Client: The target is an anti-anti-sigma factor from Longispora: MLRLVDGGERVTLVGRLDGQTVAGIREQLHAALAEGHGPLVVELSAVDIIDAAGLGMLVAAQQKAVRAGRRIVLRGTPARFARLLRATRLDRVLPDERALLAA

The starting minibinder is: SKILYESLENTQLFVKVALKPMYQALEELKEAIEEAIAAGDKEGARRAYRKHVQLGKDIKTFKKEMAAEEARIKKAIAEAES

Co-folded model of the target and the binder:
Amino acid sequence: MLRLVDGGERVTLVGRLDGQTVAGIREQLHAALAEGHGPLVVELSAVDIIDAAGLGMLVAAQQKAVRAGRRIVLRGTPARFARLLRATRLDRVLPDERALLAA
Amino acid sequence: SKILYESLENTQLFVKVALKPMYQALEELKEAIEEAIAAGDKEGARRAYRKHVQLGKDIKTFKKEMAAEEARIKKAIAEAES
């Protein structure tokens, strides 16, 4: 699994966002939150597996971001995962970058 | 085993955070039904009622599926620690 971090303002995830990868991804998100400013963009276009543990980790990271005066926004969310976020109402907790720009 | 415990905690958080806006949406639909009835908007009331019923079913299904997922993770923890 390949994860890329861009100066604390962007994290690119590749492959799996699930129970097997959440600990490593959480550490990268926390480091990015500590290092950067403003919204933290999480790029998902190369993610092909997401489960409940992965989504829970993103929610926990959002709570940490808010405490640090930042927030997480999603970019490139694959269509099936975007549908899952809407079905579970998590699109209100983990907003997509496009939705924020349209508002 | 730490990985599995983190997975369980994250799954539980996902459920807790997802349920809140689902219940809020359910209450909003109840209010929409009442407002449509008061306004004489029978079609609006029927639409809101159908959405309210479906969301209630979705919440029940979601809770059942997440309980099964939590049980699966707990079983994996038990097997890893045996």

Consultant: Every structure and binding outcome here is a computed prediction, not a measurement.

Client: Does binding get better or worse with p.Ile3Val, in the binder's first helix?

Consultant: Ile3 has no dependable contacts, since the starting binder has no reliable placement on the target. Most likely neither, by prediction. The smaller valine only grazes target Gly19, probably too little to matter, and the starting sequence remains the working design.

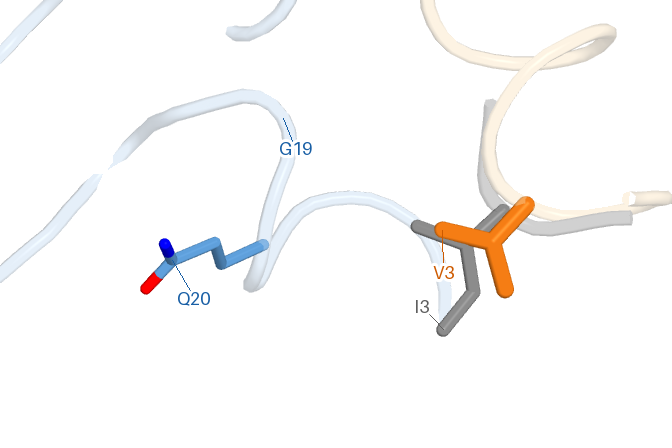
Binder p.Ile3Val with target Gly19 and Gln20, showing the old side chain in gray, the new in orange and target residues in blue. The close-ups each come from a single predicted structure, whose polar contacts are dashed; some don't hold up in repeat predictions, and the text doesn't count them.

Client: Which way does affinity move with p.Met22His and p.Phe62Tyr, one in each helix, neither with known partners?

Consultant: Downward, in the prediction. Both replacements add polarity, but the placement stays uncertain and neither can be singled out.

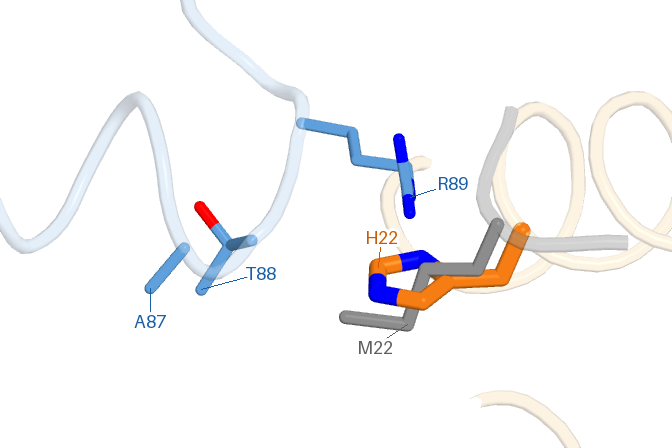
Binder p.Met22His with target Ala87, Thr88 and Arg89.

Client: Does p.Leu55Lys, at a second-helix position with no established contacts, make the binder stick better?

Consultant: No, predicted binding stays roughly where it was. Trading a hydrophobic side chain for a positive one leaves the placement unresolved.

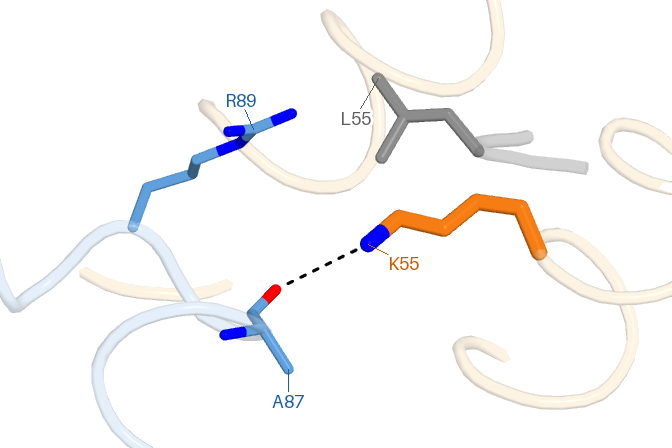
Binder p.Leu55Lys with target Ala87 and Arg89.

Client: What would you expect from p.Leu13Glu, in the first helix, where the leucine's partners are unknown?

Consultant: Expect weaker binding. Charge may be unwelcome where a hydrophobic side chain stood, though there is no trustworthy pose to confirm that.

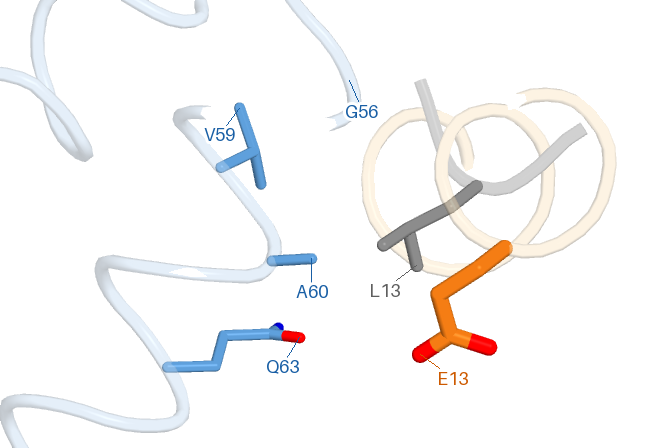
Binder p.Leu13Glu with target Gly56, Val59, Ala60 and Gln63.

Client: Are p.Glu6Asp and p.Asn10Thr, a helical turn apart and without defined contacts, a help or a hindrance?

Consultant: A predicted hindrance. One shortens an acid and the other branches close to the backbone, but no reliable contacts emerge to show which matters.

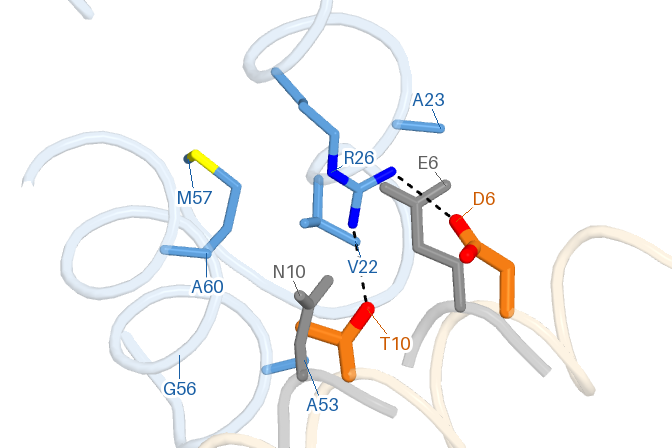
Binder p.Glu6Asp and p.Asn10Thr with target residues including Ala23, Arg26, Gly56 and Met57.

Client: Does p.Phe14Tyr, at a first-helix ring with no assigned partners, disrupt association?

Consultant: No, modelled association is essentially unaffected. The added hydroxyl appears tolerated, but it does not settle the binder into place.

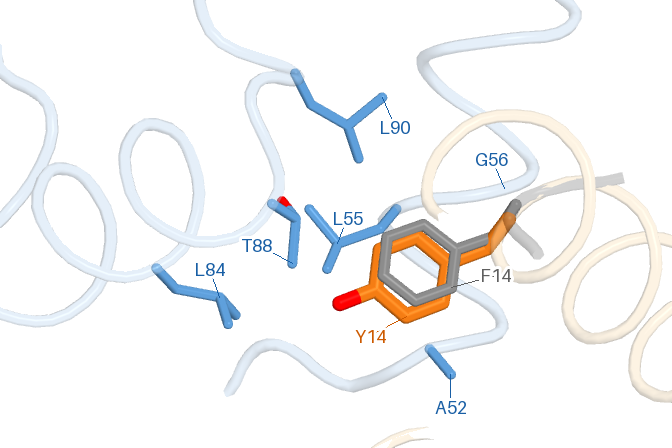
Binder p.Phe14Tyr with target residues including Ala52, Leu55, Thr88 and Leu90.

Client: Is binding better or worse with p.Phe14Trp, at that same unplaced ring?

Consultant: Worse, the prediction suggests. The double ring may be too bulky where phenylalanine and tyrosine fare alike, although the pose is too uncertain to show it.

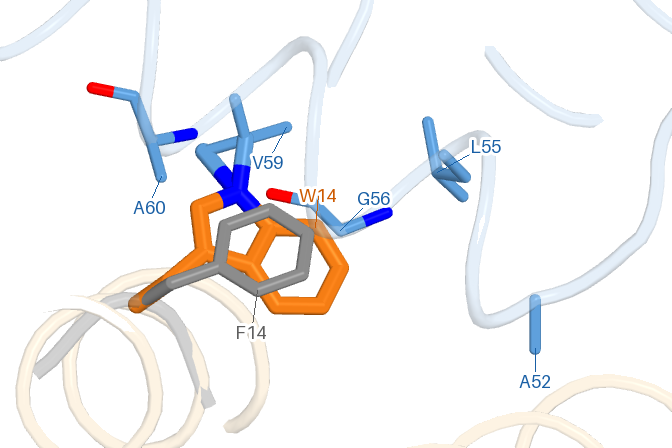
Binder p.Phe14Trp with target Ala52, Leu55, Gly56, Val59 and Ala60, the old binder overlaid on the new pose.

Client: Where does affinity go with p.Leu55Phe, the binder's leucine still having no known partner?

Consultant: It stays about put in the prediction, with no firm placement. As lysine and phenylalanine both change little, this position seems undemanding in the starting design.

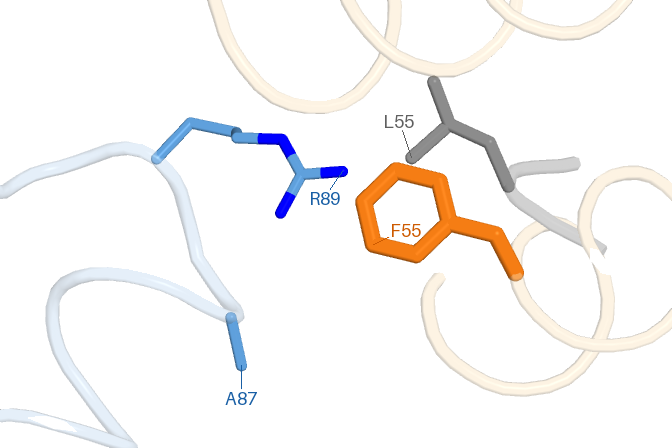
Binder p.Leu55Phe with target Ala87 and Arg89.

Client: Does p.Glu6Tyr, replacing an acid whose contacts are undetermined, improve the binder's grip?

Consultant: No, computed binding is about the same. An aromatic ring leaves the pose just as unsettled, so no contact explains the tolerance.

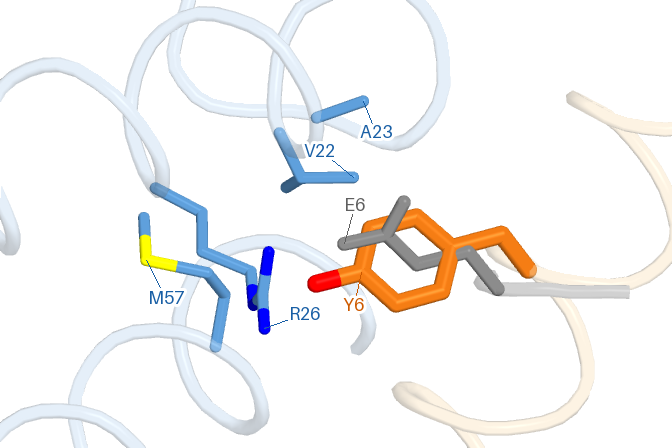
Binder p.Glu6Tyr with target Val22, Ala23, Arg26 and Met57.

Client: What should I expect from p.Phe62Ile, at a second-helix residue with no clear partner?

Consultant: Weaker binding is expected. Both variants that replace Phe62 lose ground, hinting that its plain ring is useful, but neither provides a dependable pose.

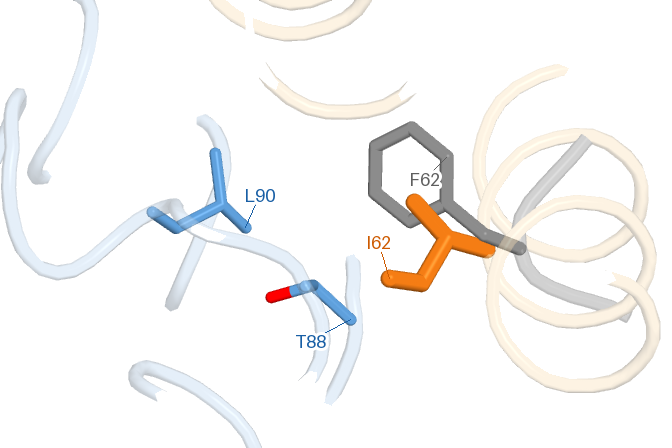
Binder p.Phe62Ile with target Thr88 and Leu90, the old binder overlaid on the new pose.

Client: What is your verdict on p.Asn10Tyr with p.Phe14Lys, both at first-helix positions lacking known contacts?

Consultant: A hindrance, as modelled. The pair adds a ring at one position and swaps a ring for a charge at the other. The placement remains doubtful, and their effects cannot be separated.

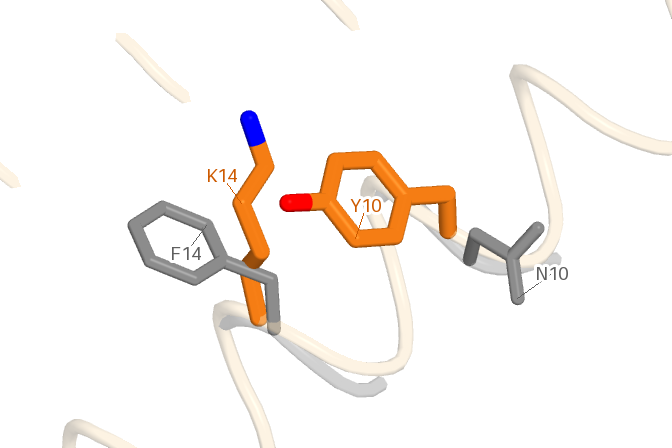
Binder p.Asn10Tyr and p.Phe14Lys, the old binder overlaid on the new pose, with no target residue near enough to draw.

Client: Does p.Ala18Ser, at a small first-helix residue with no established partner, disrupt association?

Consultant: No, association is predicted to be promoted, and this variant becomes the working design. The binder now takes a defined position, with Ser18 against target Thr88. A small polar side chain may suit that threonine, though packing alone does not fully explain the gain.

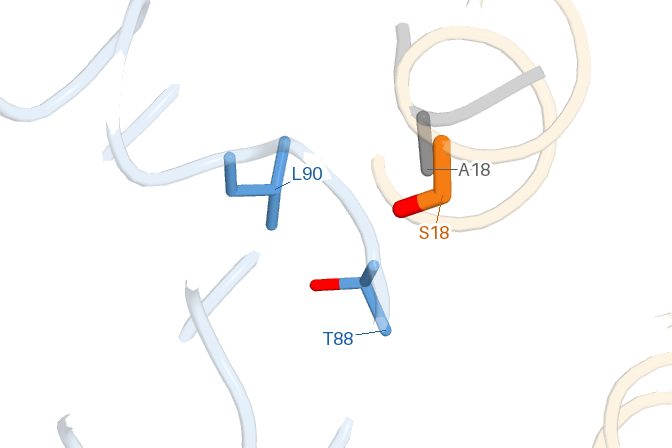
Binder p.Ala18Ser with target Thr88 and Leu90.

Client: Ser18 rests on target Thr88. Is binding better or worse with p.Ser18Thr?

Consultant: Much worse, by prediction, and the defined pose disappears. Threonine keeps the hydroxyl but adds a methyl branch, suggesting that there is very little spare room here.

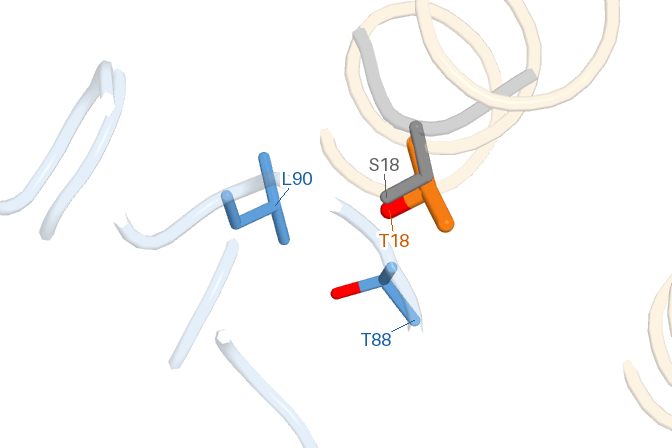
Binder p.Ser18Thr with target Thr88 and Leu90.

Client: In the working design, Phe14 lies against target Ala52, Leu55 and Leu90. Which way does affinity move with p.Phe14His?

Consultant: Sharply downward in the model, with no reliable pose left. Those partners are all hydrophobic, and a smaller, polar ring probably covers them poorly. Taken with the tyrosine and tryptophan variants, this suggests a preference for a single six-membered ring.

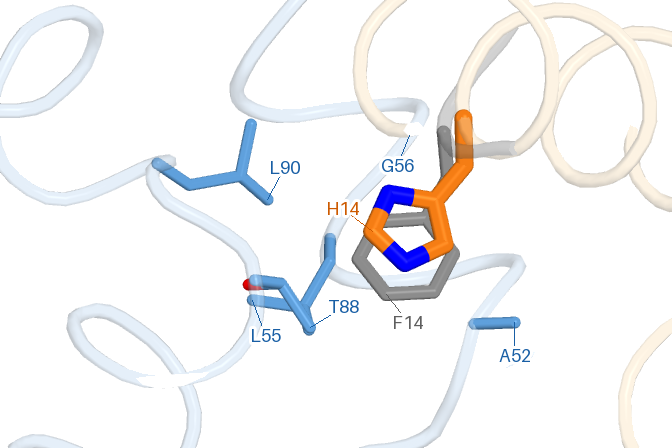
Binder p.Phe14His with target residues including Ala52, Leu55 and Leu90, the variant overlaid on the earlier pose.

Client: Glu6 touches target Ala23 and forms a salt bridge with Arg26, while Met22 meets target Thr88. Does p.Glu6Asp with p.Met22Tyr make the binder stick better?

Consultant: No, predicted binding worsens and the placement becomes uncertain. Aspartate might fall short of the arginine, or tyrosine might crowd the threonine. Either could be responsible.

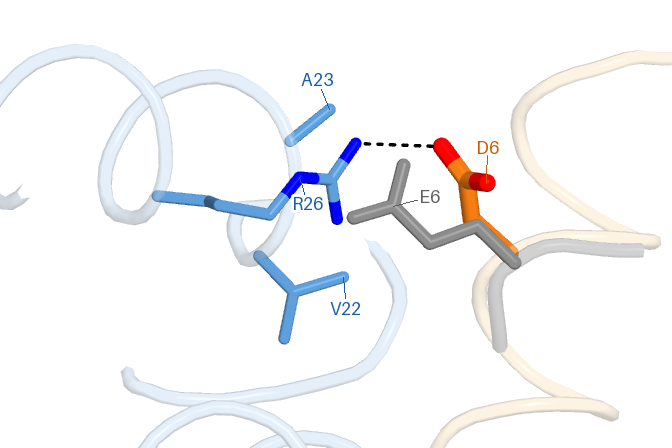
Binder p.Glu6Asp with target Val22, Ala23 and Arg26.

Client: Ser7 hydrogen-bonds to the backbone of target Gly19, and Leu13 sits on target Val59 and Ala60. What would you expect from p.Ser7Asp with p.Leu13Gln?

Consultant: Expect far weaker binding, with no dependable pose. Glutamine would put a polar group on a hydrophobic patch, which fits the earlier setback with glutamate there. Aspartate could also cost the hydrogen bond, so the cause is not isolated.

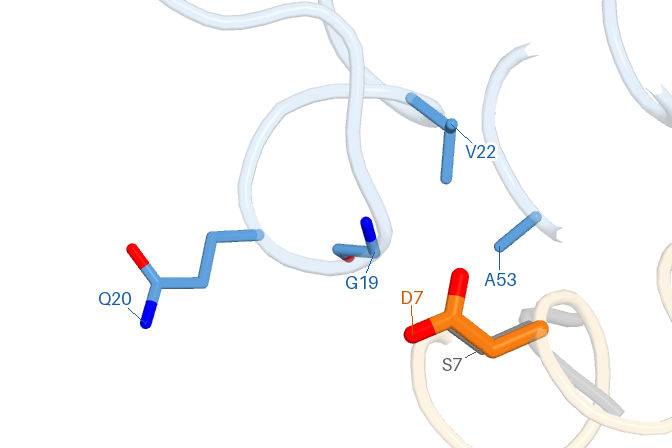
Binder p.Ser7Asp with target Gly19, Gln20, Val22 and Ala53, the variant overlaid on the earlier pose.

Client: Glu6 pairs with target Arg26, and Ser18 adjoins target Thr88. Are p.Glu6Lys and p.Ser18His a help or a hindrance?

Consultant: A large predicted hindrance, and the binder loses its clear placement. Lysine would face a like charge, while histidine would add bulk where even threonine fares badly. Both are plausible causes.

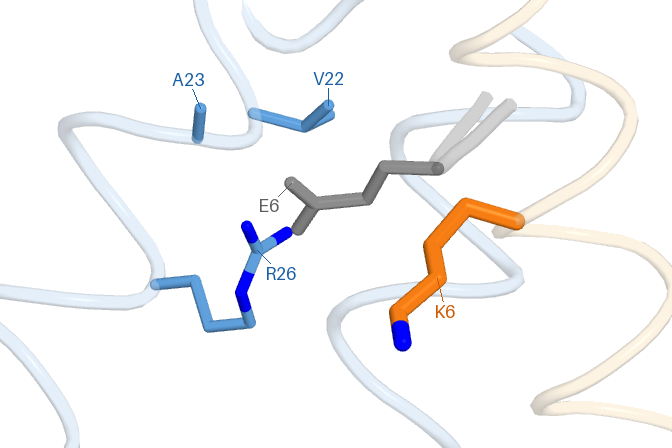
Binder p.Glu6Lys with target Val22, Ala23 and Arg26.

Client: Ser7 has its hydrogen bond to target Gly19, and Ala25 just brushes target Arg89. Does p.Ser7Glu with p.Ala25Ser disrupt association?

Consultant: No, modelled association improves, and both replacements join the working design. Ser25 hydrogen-bonds to Arg89. Glu7 packs against Gly19 instead of hydrogen-bonding, and lies near the like charge of target Asp51. Binder Phe14 gains contact with target Thr88, while binder Thr11 leaves target Ala52. The new hydrogen bond may outweigh the repulsion, but neither replacement is tried alone.

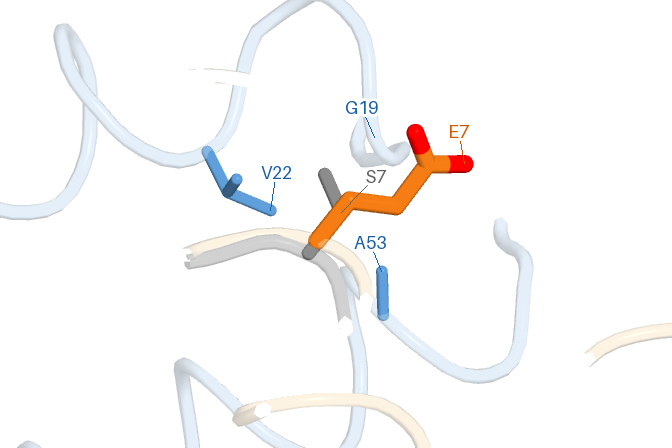
Binder p.Ser7Glu with target Gly19, Val22 and Ala53.

Client: Pro21, within the first helix, leans on target Arg89. Is binding better or worse with p.Pro21Asn?

Consultant: Far better, according to the prediction, so it is carried forward. Asn21 still contacts Arg89, and the gains lie nearby: binder Met22 packs against target Thr88, Ser25 adds packing against Arg89, and Glu28 forms a salt bridge with target Arg92. Proline cannot donate a backbone hydrogen bond, so removing it probably lets the helix lie more evenly along the target.

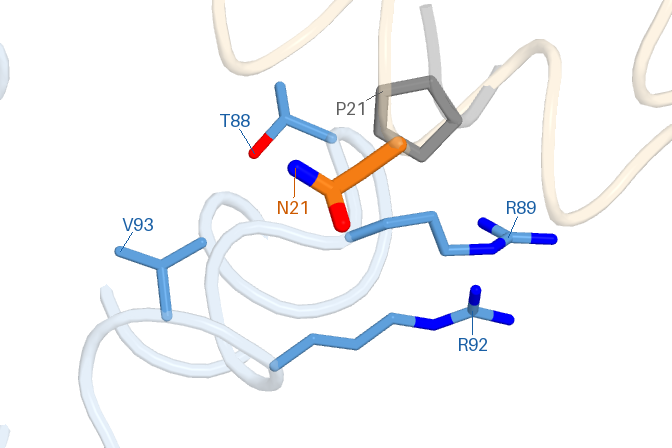
Binder p.Pro21Asn with target Thr88, Arg89, Arg92 and Val93.

Client: Which design is best overall?

Consultant: That one, carrying p.Ser7Glu, p.Ala18Ser, p.Pro21Asn and p.Ala25Ser. It is predicted to bind far better than the starting design, with a confidently modelled interface.

Its sequence is: SKILYEELENTQLFVKVSLKNMYQSLEELKEAIEEAIAAGDKEGARRAYRKHVQLGKDIKTFKKEMAAEEARIKKAIAEAES

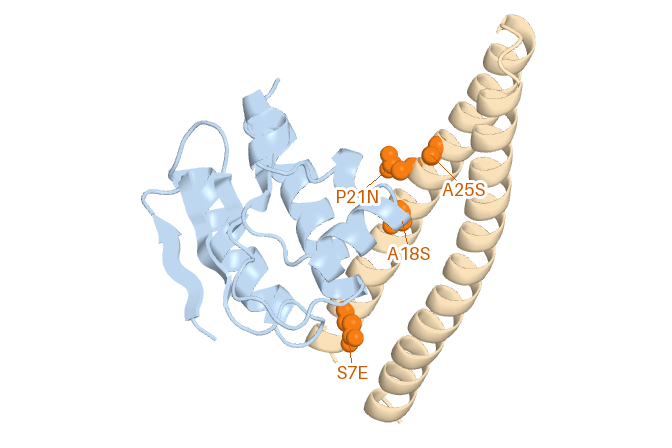
The final complex, with the target pale blue, the binder pale orange and side chains that differ from the start as orange spheres.

Client: What does this target want from a binder?

Consultant: The predictions favor one long helix with a hydrophobic middle and polar flanks. In the middle, binder Phe14 covers target Ala52, Leu55, Thr88 and Leu90, Leu13 covers Val59 and Ala60, and Val17 meets Val59 and Leu90. Beside them, binder Asn10 lies against target Ala53, Gly56 and Met57, and a small Ser18 fits against Thr88.

Toward the helix's start, binder Glu6 pairs with target Arg26, although tyrosine is tolerated there in the starting design. Farther along, the modelled fit favors polar residues facing the target's arginines: Asn21 and Ser25 at Arg89, and Glu28 at Arg92. Binder Met22 and Phe62 add packing against target Thr88, and binder Leu55 against Arg89.

The predictions disfavor proline at binder position 21, anything larger than serine at 18, histidine or tryptophan at 14, polar replacements at 13 and isoleucine at 62. Shortening Glu6 or reversing its charge also looks risky, though that evidence comes only from paired replacements. Glu7 is less well supported than its place in the sequence suggests, since it arrives together with Ser25 and sits near the target's acidic Asp51.